Mutating an antibody Fv against a helix-turn-helix domain protein

The target, a helix-turn-helix domain protein from Roseobacteraceae: MSQKEQSDLKLLTRSEVEQEYGIGKRYLEVAATRREGPAFIKIGRSIRYRREDLESWILEQRVETAADRSVQ

The starting antibody Fv: VH: QVQLQQPGAELVKPGASVKVSCKASGYTSTFGFSYWVKQRPGQGLEWIGRIFAVSGYANYNQKFKGKATLTVDKSSSTAYMQLSSLTSEDSAVYYCAILSLDPRDPGDYWGQGTSVTVSS VL: DIVMTQSQKFMSTSVGDRVSVTCKASQNVKRQVAWYQQKPGQSPKALIYSASTRYSGVPDRFTGSGSGTDFTLTISNVQSEDLAEYFCQQNYGHTSTFGAGTKLELK

Here is the predicted structure of the unmutated complex.
């Protein structure tokens, strides 16, 4: 199994999510308790995230800023 | 102004591979997805896959798993799509696009397309 | 696996009219729908994301609406330059899919 194949299957810890995606570890902790935020997998007491789920969630978080779009 | 540069055409033989480039200029963010779309003449748009520039992790339409491979070279602001084991069914226009997640520059930018022709 | 269905392949309209292009998702995609315009011989141009948010430079006569499974792109005060094909796209799943397209023709 190549390193890329292992990386593609890897489940991320909250620290790894924060490092790779910039989503705050504290936010992820609170969101999981509230059943919000990215989908996660619970393995015993551990919470893990799939890259697919994180990226789908990021796409959902897009909001238009208050910047004046008519000027462009 | 953001522009995506693709080669205009690629003529390739059946069974070969081709690697189509997509170079971004005027694009200052690395936070986004690069994605690829196939369109045969007179047909609609077919989503091939996307790759998150930060992670290099790609998701594919099941139809294109084993056919297409997506990569990014962040140092050159270039995305690539390699198509393998080419057949006449792969003859199409292939568009690259960038979906920017930068809140200062939200956009969905498209190249002009690469016409891939598979002929004997 | 999410299918995006545009039931109208062709629609005829006149300059100044109001036209609505519909798109139905095979499952709940929340608001994760985008709309694209493609004119003959050109690459697609993104119009709308997140169901109703226009990209910069898109005229306000283009409005998107809907959530869940039913989505609509409405073009008010149709102009001759709006003659094009319109595609919906879902970005809810781990992969994305386009609808088959709706060609807008002027009478």
């Amino acid at each position: 199994m190549s390193q890329k194949e292992q990386s593609d299957l890897k489940l991320l810890t909250r620290s790894e999510v924060e490092q790779e995606y910039g989503i705050g570890k504290r936010y992820l902790e609170v969101a999981a308790t509230r059943r919000e935020g990215p989908a996660f997998i619970k393995i015993g007491r551990s919470i893990r995230y799939r890259r697919e789920d994180l990226e789908s969630w990021i796409l959902e978080q897009r909001v238009e800023t208050a910047a004046d779009r008519s000027v462009q | 102004q953001v522009q995506l540069q693709q080669p205009g055409a690629e003529l390739v033989k059946p069974g070969a591979s081709v690697k189509v480039s997509c170079k971004a200029s005027g694009y200052t963010s690395t936070f986004g997805f690069s994605y690829w779309v196939k369109q045969r003449p007179g047909q609609g748009l077919e989503w091939i896959g996307r790759i998150f520039a930060v992670s290099g992790y790609a998701n594919y339409n099941q139809k294109f798993k084993g056919k297409a491979t997506l990569t990014v070279d962040k140092s050159s602001s270039t995305a690539y799509m390699q198509l393998s084991s080419l057949t006449s069914e792969d003859s199409a226009v292939y568009y690259c696009a960038i979906l920017s997640l930068d809140p200062r520059d939200p956009g969905d930018y498209w190249g002009q397309g690469t016409s891939v022709t598979v002929s004997s | 696996d999410i299918v995006m269905t545009q039931s109208q392949k062709f629609m005829s309209t006149s300059v100044g009219d109001r036209v609505s292009v519909t798109c139905k998702a095979s499952q709940n995609v929340k608001r994760q729908v985008a709309w694209y315009q493609q004119k003959p011989g050109q690459s697609p141009k993104a119009l709308i994301y997140s169901a109703s948010t226009r990209y910069s430079g898109v005229p306000d006569r283009f409005t998107g609406s809907g959530s869940g499974t039913d989505f609509t792109l409405t073009i008010s005060n149709v102009q001759s330059e709006d003659l094009a094909e319109y595609f919906c796209q879902q970005n809810y799943g781990h992969t994305s899919t386009f609808g088959a397209g709706t060609k807008l023709e002027l009478k």

Binder residues are marked HC (heavy chain) or LC (light chain), and unmarked residues belong to the target. Numbering runs sequentially along each chain and follows no antibody scheme.

The site was mostly helical and rich in acidic residues, including Glu52, Asp53, Glu55 and Glu60. Tyr21 and Leu59 offered nonpolar surface, and Arg62 lay in an adjoining loop. In the starting design, CDR-H1 and CDR-H2 covered the area around Glu55, CDR-L1 and CDR-L3 made polar contacts from Glu52 to Glu60, and CDR-H3 and CDR-L2 met at Arg62. All structures and effects on binding described here came from a structure prediction model, and none was measured in a laboratory.

1. The first mutant, HC F33M, replaced a CDR-H1 phenylalanine that rested against Glu55 and Leu59. It underperformed the starting design in silico by a wide margin, and the model could not place it reliably on the target. Methionine is hydrophobic too, but its flexible chain may have been a poor substitute for a flat, rigid ring. The starting sequence remained the working design.

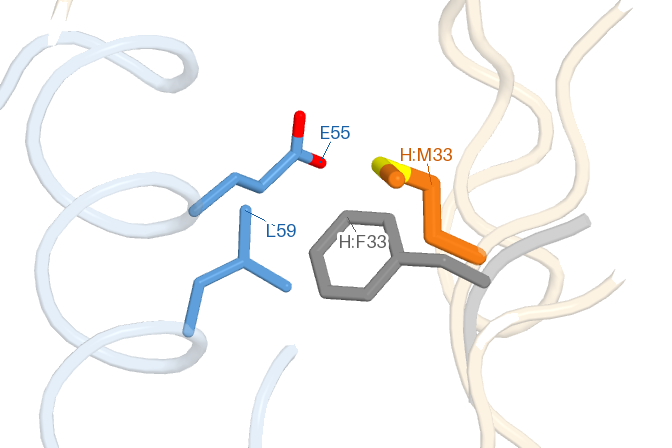
HC F33M beside target Glu55 and Leu59, with the old side chain in gray, the new one in orange and target residues in blue. Throughout, dashed lines are the polar contacts of just the one model drawn; only those that persist from model to model count as bonds in the text.

2. Next came HC F33Y + LC S50R + LC S56R + LC G93T. HC Phe33 lay on Glu55 and Leu59. In CDR-L2, LC Ser50 grazed Arg62 and LC Ser56 had no lasting contact, while in CDR-L3 the LC Gly93 backbone hydrogen-bonded to target Ser56. By the model, this mutant was far less likely to bind, and it was dropped. No dependable pose emerged. Added positive charge near Arg62 might have hurt, but the four effects could not be separated.

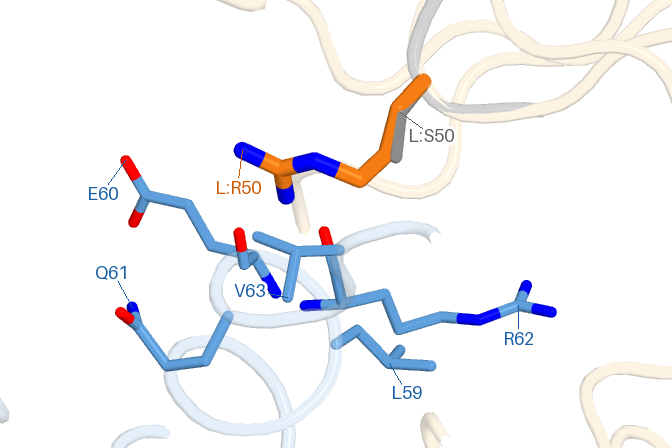
LC S50R, overlaid on the earlier design's pose, with target residues Leu59 through Val63.

3. HC L101F + LC Y49N changed two residues that leaned on Arg62, one in CDR-H3 and one in the framework. The pair heavily underperformed the working design in silico and was discarded. Its position on the target was uncertain. Losing the LC Tyr49 ring may have left Arg62 less supported, although neither mutation was tested alone.

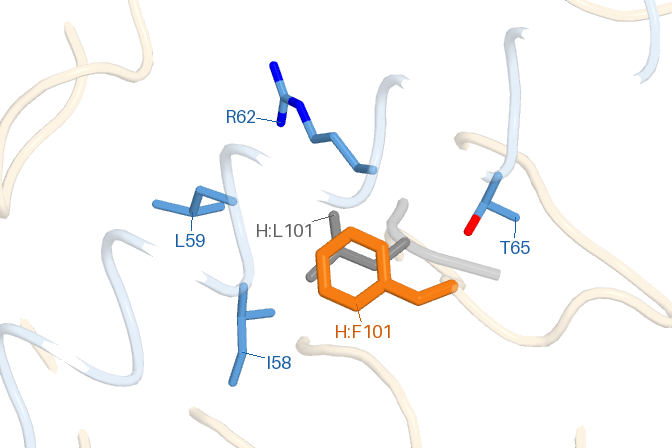
HC L101F with target Ile58, Leu59, Arg62 and Thr65.

4. LC R54H altered a CDR-L2 arginine that only brushed Glu64. The model rated the mutant about as likely to bind as the working design, which stayed unchanged. The histidine made no consistent contact, suggesting that this peripheral position contributed little.

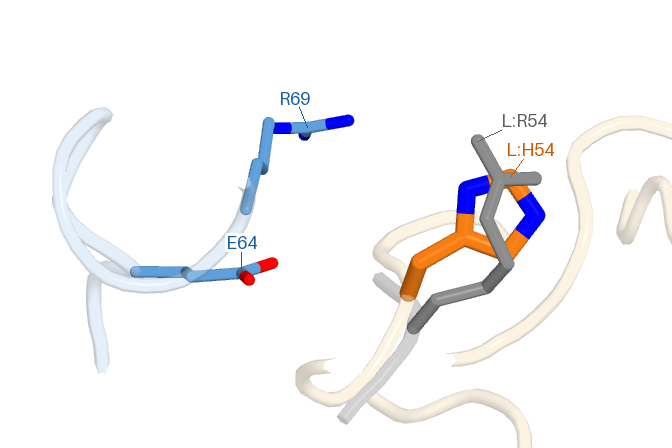
LC R54H with target Glu64 and Arg69.

5. HC Y57W + LC N91L paired mutations in CDR-H2 and CDR-L3. HC Tyr57 had lain against Asp8, Arg51 and Glu52, hydrogen-bonding to the last, and LC Asn91 had just reached Leu59. This mutant underperformed in silico and was not kept. The model found no convincing arrangement for it. Tryptophan may have been too bulky, but the leucine could also have been responsible.

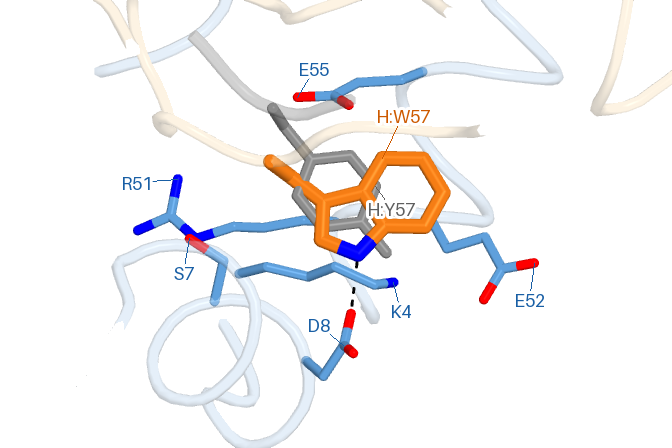
HC Y57W among target residues including Asp8, Arg51, Glu52 and Glu55.

6. HC V54L + HC L101F + HC P106L + LC Q32M spanned three loops. HC Val54 in CDR-H2 skimmed Glu20. In CDR-H3, HC Leu101 sat against Arg62, which HC Pro106 only grazed. LC Gln32 in CDR-L1 touched Glu60 and hydrogen-bonded to the Leu59 backbone. The mutant outperformed the working design in silico and replaced it. HC Leu54 now met Tyr21, HC Phe101 spread across Ile58, Leu59 and Arg62, HC Leu106 pressed on Arg62, and LC Met32 lay along Leu59 and Glu60. Nearby, HC Ser55 traded its hydrogen bond to Glu55 for a backbone bond with Glu20, and HC Asn59 bonded to Glu55. HC Phe52 lost touch with Glu55, and HC Tyr57 lost its bond to Glu52. Broader nonpolar contact probably explained the gain, though no single mutation could be credited.

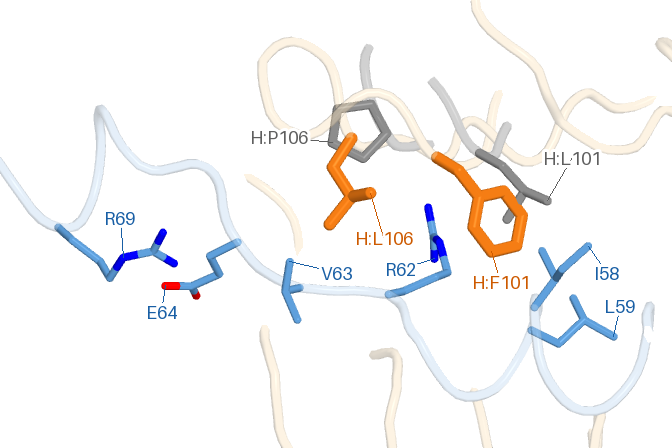
HC L101F + HC P106L with target residues including Ile58, Leu59 and Arg62.

7. HC F33Y, now on its own, added a hydroxyl to the ring that contacted Glu55 and Leu59. The model judged it much less likely to bind than the new working design, so the phenylalanine stayed. With no trustworthy pose, the cause was unclear, but the hydroxyl may have lacked room or a hydrogen-bonding partner.

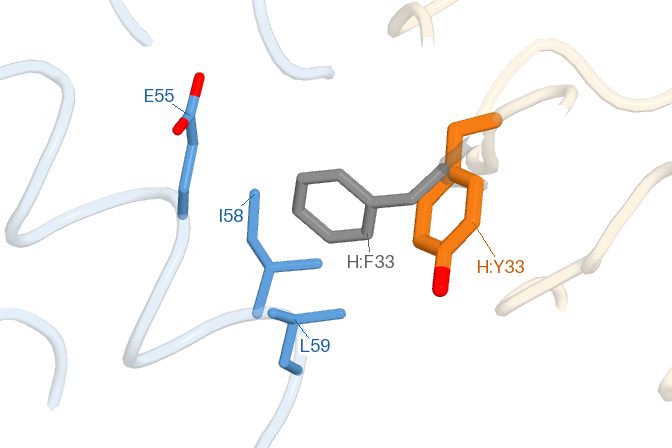
HC F33Y with target Glu55, Ile58 and Leu59.

8. LC M32R put a positive charge where methionine had lain along Leu59 and Glu60. In silico it underperformed severely, and it was set aside. The model could not settle on a binding mode. Although Glu60 offered an opposite charge, covering Leu59 with a bulky charged group may have cost more than it did with neutral glutamine or methionine.

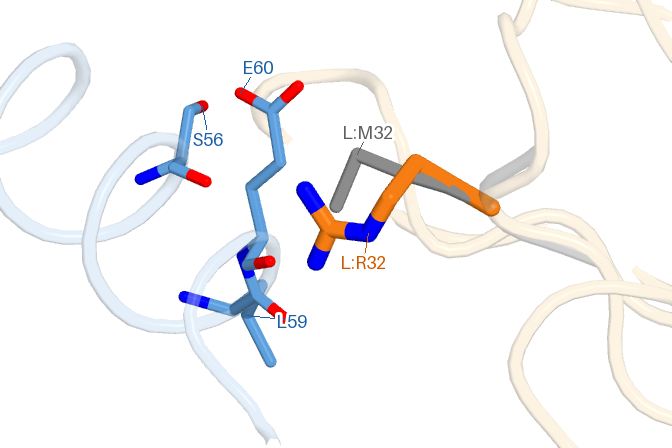
LC M32R, overlaid on the earlier design's pose, with target Ser56, Leu59 and Glu60.

9. HC F33K swapped the ring on Glu55 and Leu59 for a long, positively charged side chain. The mutant performed about level with the working design in silico and was not adopted. It took a different pose, in which the lysine lay against Glu55 and formed a salt bridge with it. That charge pairing plausibly made up for the lost Leu59 contact.

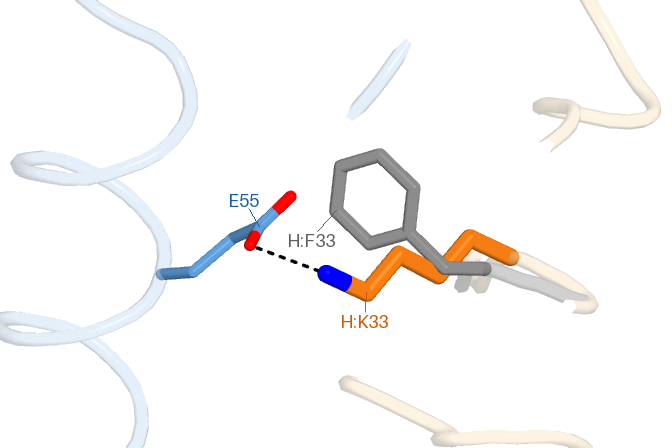
HC F33K with target Glu55, the old binder superimposed on the new pose.

10. HC F33M + HC L106A replaced the ring on Glu55 and Leu59 and shortened the leucine on Arg62. Binding was far less likely, by the model, and neither mutation was kept. No reliable complex was predicted. HC F33M had done similar damage alone in the starting design, so the alanine's share remained unknown.

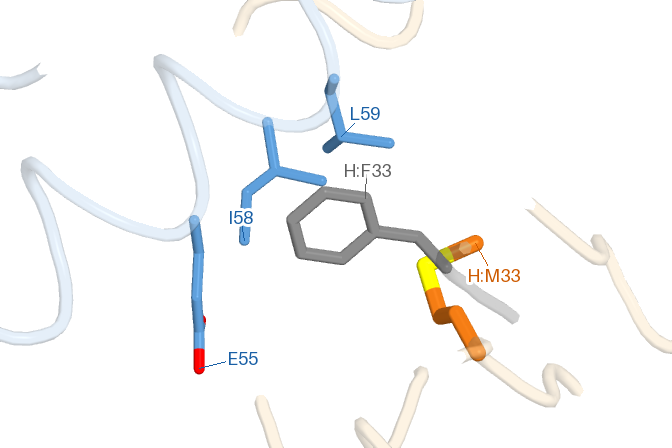
HC F33M with target Glu55, Ile58 and Leu59.

11. In HC G32A + HC Y57F, the CDR-H1 glycine had no regular target contact, while the tyrosine touched Asp8, Arg51 and Glu55 and hydrogen-bonded to Asp8. This pair was more likely to bind, by the model, and became the working design. HC Phe57 gave up the hydrogen bond but kept those neighbors and added Glu52, whereas HC Ala32 stayed off the target. HC Ser55 switched its bond from Glu20 back to Glu55, and LC Thr53 lost contact with Glu64. The hydroxyl appeared dispensable, though the alanine might also have helped by stiffening its loop.

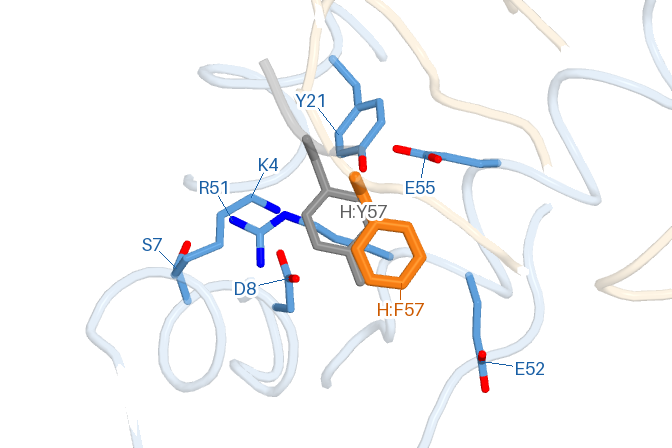
HC Y57F among target residues including Asp8, Arg51, Glu52 and Glu55.

12. HC F33I + HC S100Y + LC Y49S + LC Y55W followed. HC Phe33 covered Glu55 and Leu59, and the HC Ser100 backbone in CDR-H3 hydrogen-bonded to Arg62. LC Tyr49 lightly touched Arg62 and Glu64, and LC Tyr55 in CDR-L2 both rested on Arg62 and hydrogen-bonded to it. The mutant greatly underperformed in silico and went no further. It had no credible pose, perhaps because it lost the HC Phe33 ring while also reshaping the surroundings of Arg62.

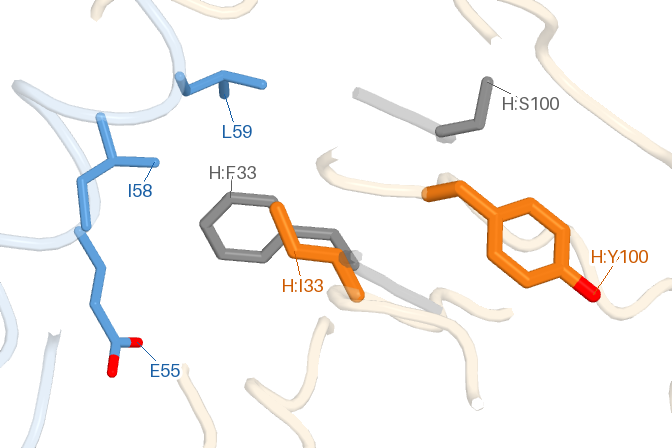
HC F33I + HC S100Y, overlaid on the earlier design's pose, with target Glu55, Ile58 and Leu59.

13. HC L106I + LC Y55H changed a leucine then touching Arg62, Val63 and Glu64, along with the tyrosine bonded to Arg62. The modelled likelihood of binding hardly moved, and the working design stood. The isoleucine contacted only Arg62 and the histidine had no stable contact, but HC Asp108 gained a salt bridge to Arg62, which may have offset those losses.

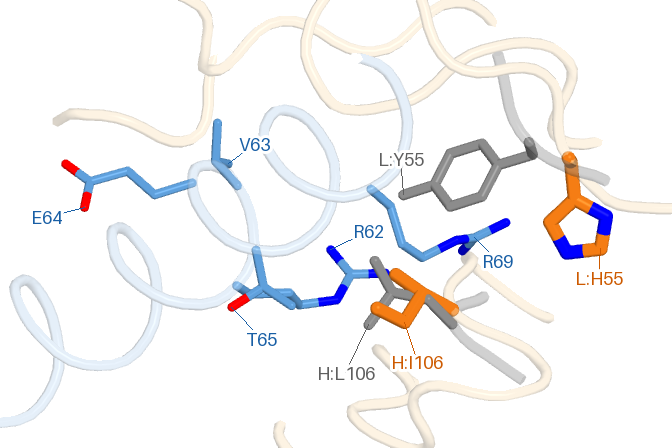
HC L106I + LC Y55H with target Arg62 through Thr65, and Arg69.

14. HC F57L removed the CDR-H2 ring that lay against Asp8, Arg51, Glu52 and Glu55. It outperformed the working design in silico and was carried forward. Leucine kept the same partners. Elsewhere, LC His94 and the LC Gly93 backbone gained hydrogen bonds to target Ser56, LC His94 settled against Asp53, and HC Ser55 left Tyr21. The smaller side chain may have let CDR-L3 seat more closely on the helix.

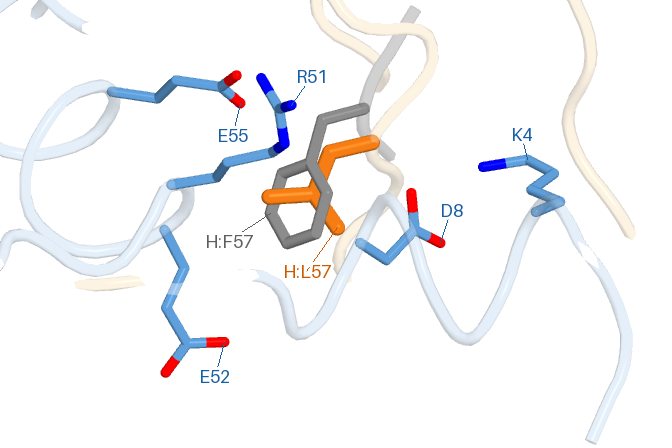
HC F57L with target Lys4, Asp8, Arg51, Glu52 and Glu55.

15. LC K30H replaced a CDR-L1 lysine that formed a salt bridge with Glu60. By the model, binding was about equally likely, and the lysine was retained. Histidine made no persistent contact, so the bridge was probably worth little, as is common for charge pairs exposed to water.

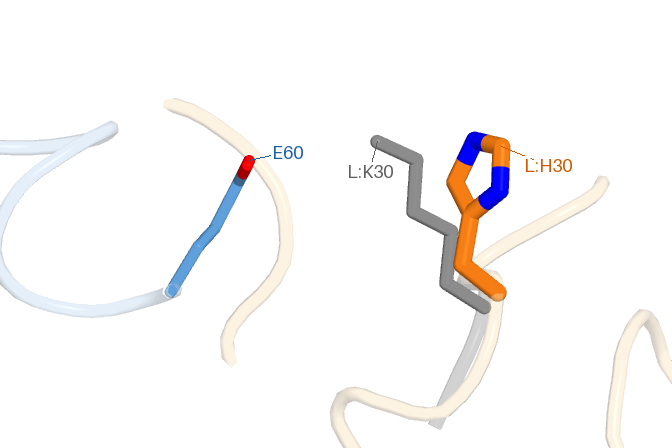
LC K30H with target Glu60.

16. HC L106Y placed an aromatic ring where leucine rested on Arg62. The mutant was less likely to bind, by the model, and was not taken up. Tyrosine still met Arg62, as LC Tyr49 now did, but the backbones of HC Ser100 and HC Gly107 lost their hydrogen bonds to it. The larger ring probably disturbed the arginine's fit within CDR-H3.

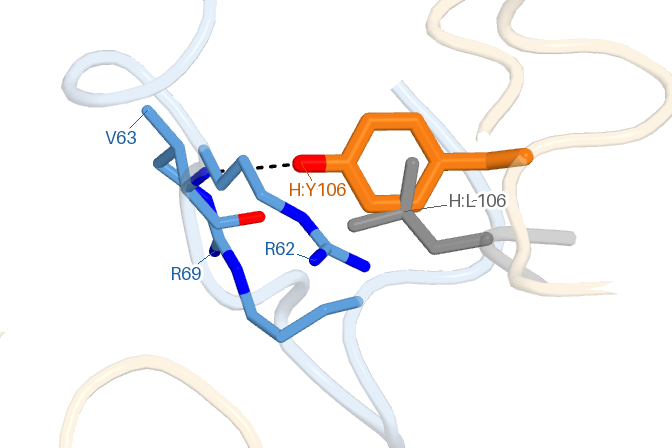
HC L106Y with target Arg62, Val63 and Arg69.

17. HC L99A trimmed another CDR-H3 leucine that lay against Arg62. It underperformed sharply in silico, leaving the working design as it was. Alanine scarcely reached the arginine, which suggested that the leucine's bulk had been an important support for it.

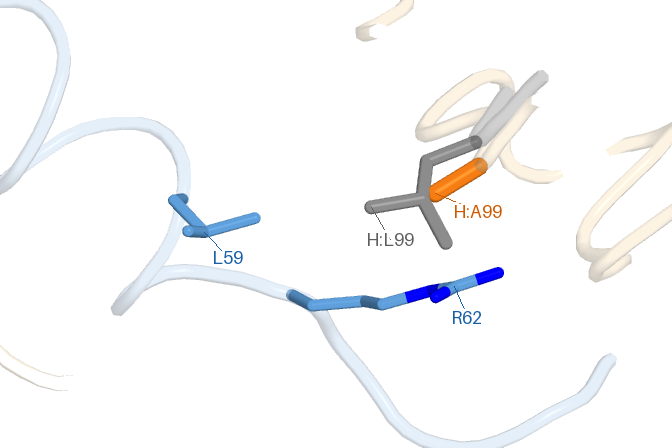
HC L99A with target Leu59 and Arg62.

The best design overall was mutant 14, which the model found far more likely to bind than the start and whose interface it predicted with confidence. It carried HC G32A + HC V54L + HC Y57L + HC L101F + HC P106L + LC Q32M.

Its sequence: VH: QVQLQQPGAELVKPGASVKVSCKASGYTSTFAFSYWVKQRPGQGLEWIGRIFALSGLANYNQKFKGKATLTVDKSSSTAYMQLSSLTSEDSAVYYCAILSFDPRDLGDYWGQGTSVTVSS VL: DIVMTQSQKFMSTSVGDRVSVTCKASQNVKRMVAWYQQKPGQSPKALIYSASTRYSGVPDRFTGSGSGTDFTLTISNVQSEDLAEYFCQQNYGHTSTFGAGTKLELK

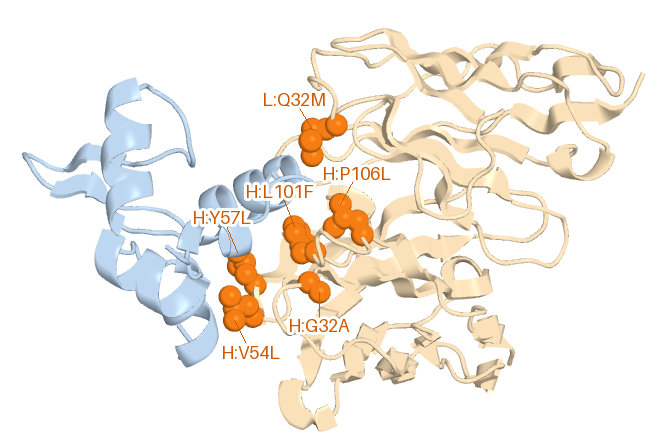
The whole final complex, with the target in pale blue, the binder in pale orange and side chains that differ from the start as orange spheres.

For this target, the predictions favored a close-fitting cradle around Arg62. HC Leu99, HC Phe101, HC Leu106 and LC Tyr55 lined it, and the HC Ser100 and HC Gly107 backbones supplied hydrogen bonds. Leucine was strongly preferred to alanine at HC 99, and preferred to tyrosine at HC 106.

Despite the site's acidity, the predictions also favored nonpolar cover over Tyr21, Ile58 and Leu59. HC Phe33 and HC Phe52 provided some, and HC Leu54, HC Phe101 and LC Met32 added more as a group. At HC 57, leucine did better than phenylalanine, leaving LC Gly93 and LC His94 to make hydrogen bonds around Asp53 and Ser56.

The model argued against methionine or tyrosine at HC 33, where only lysine, in a different pose, matched phenylalanine. It also disfavored arginine at LC 32 and was indifferent to histidine at LC 30 or LC 54. Overall, well-fitted nonpolar side chains were predicted to do more for binding than extra positive charge.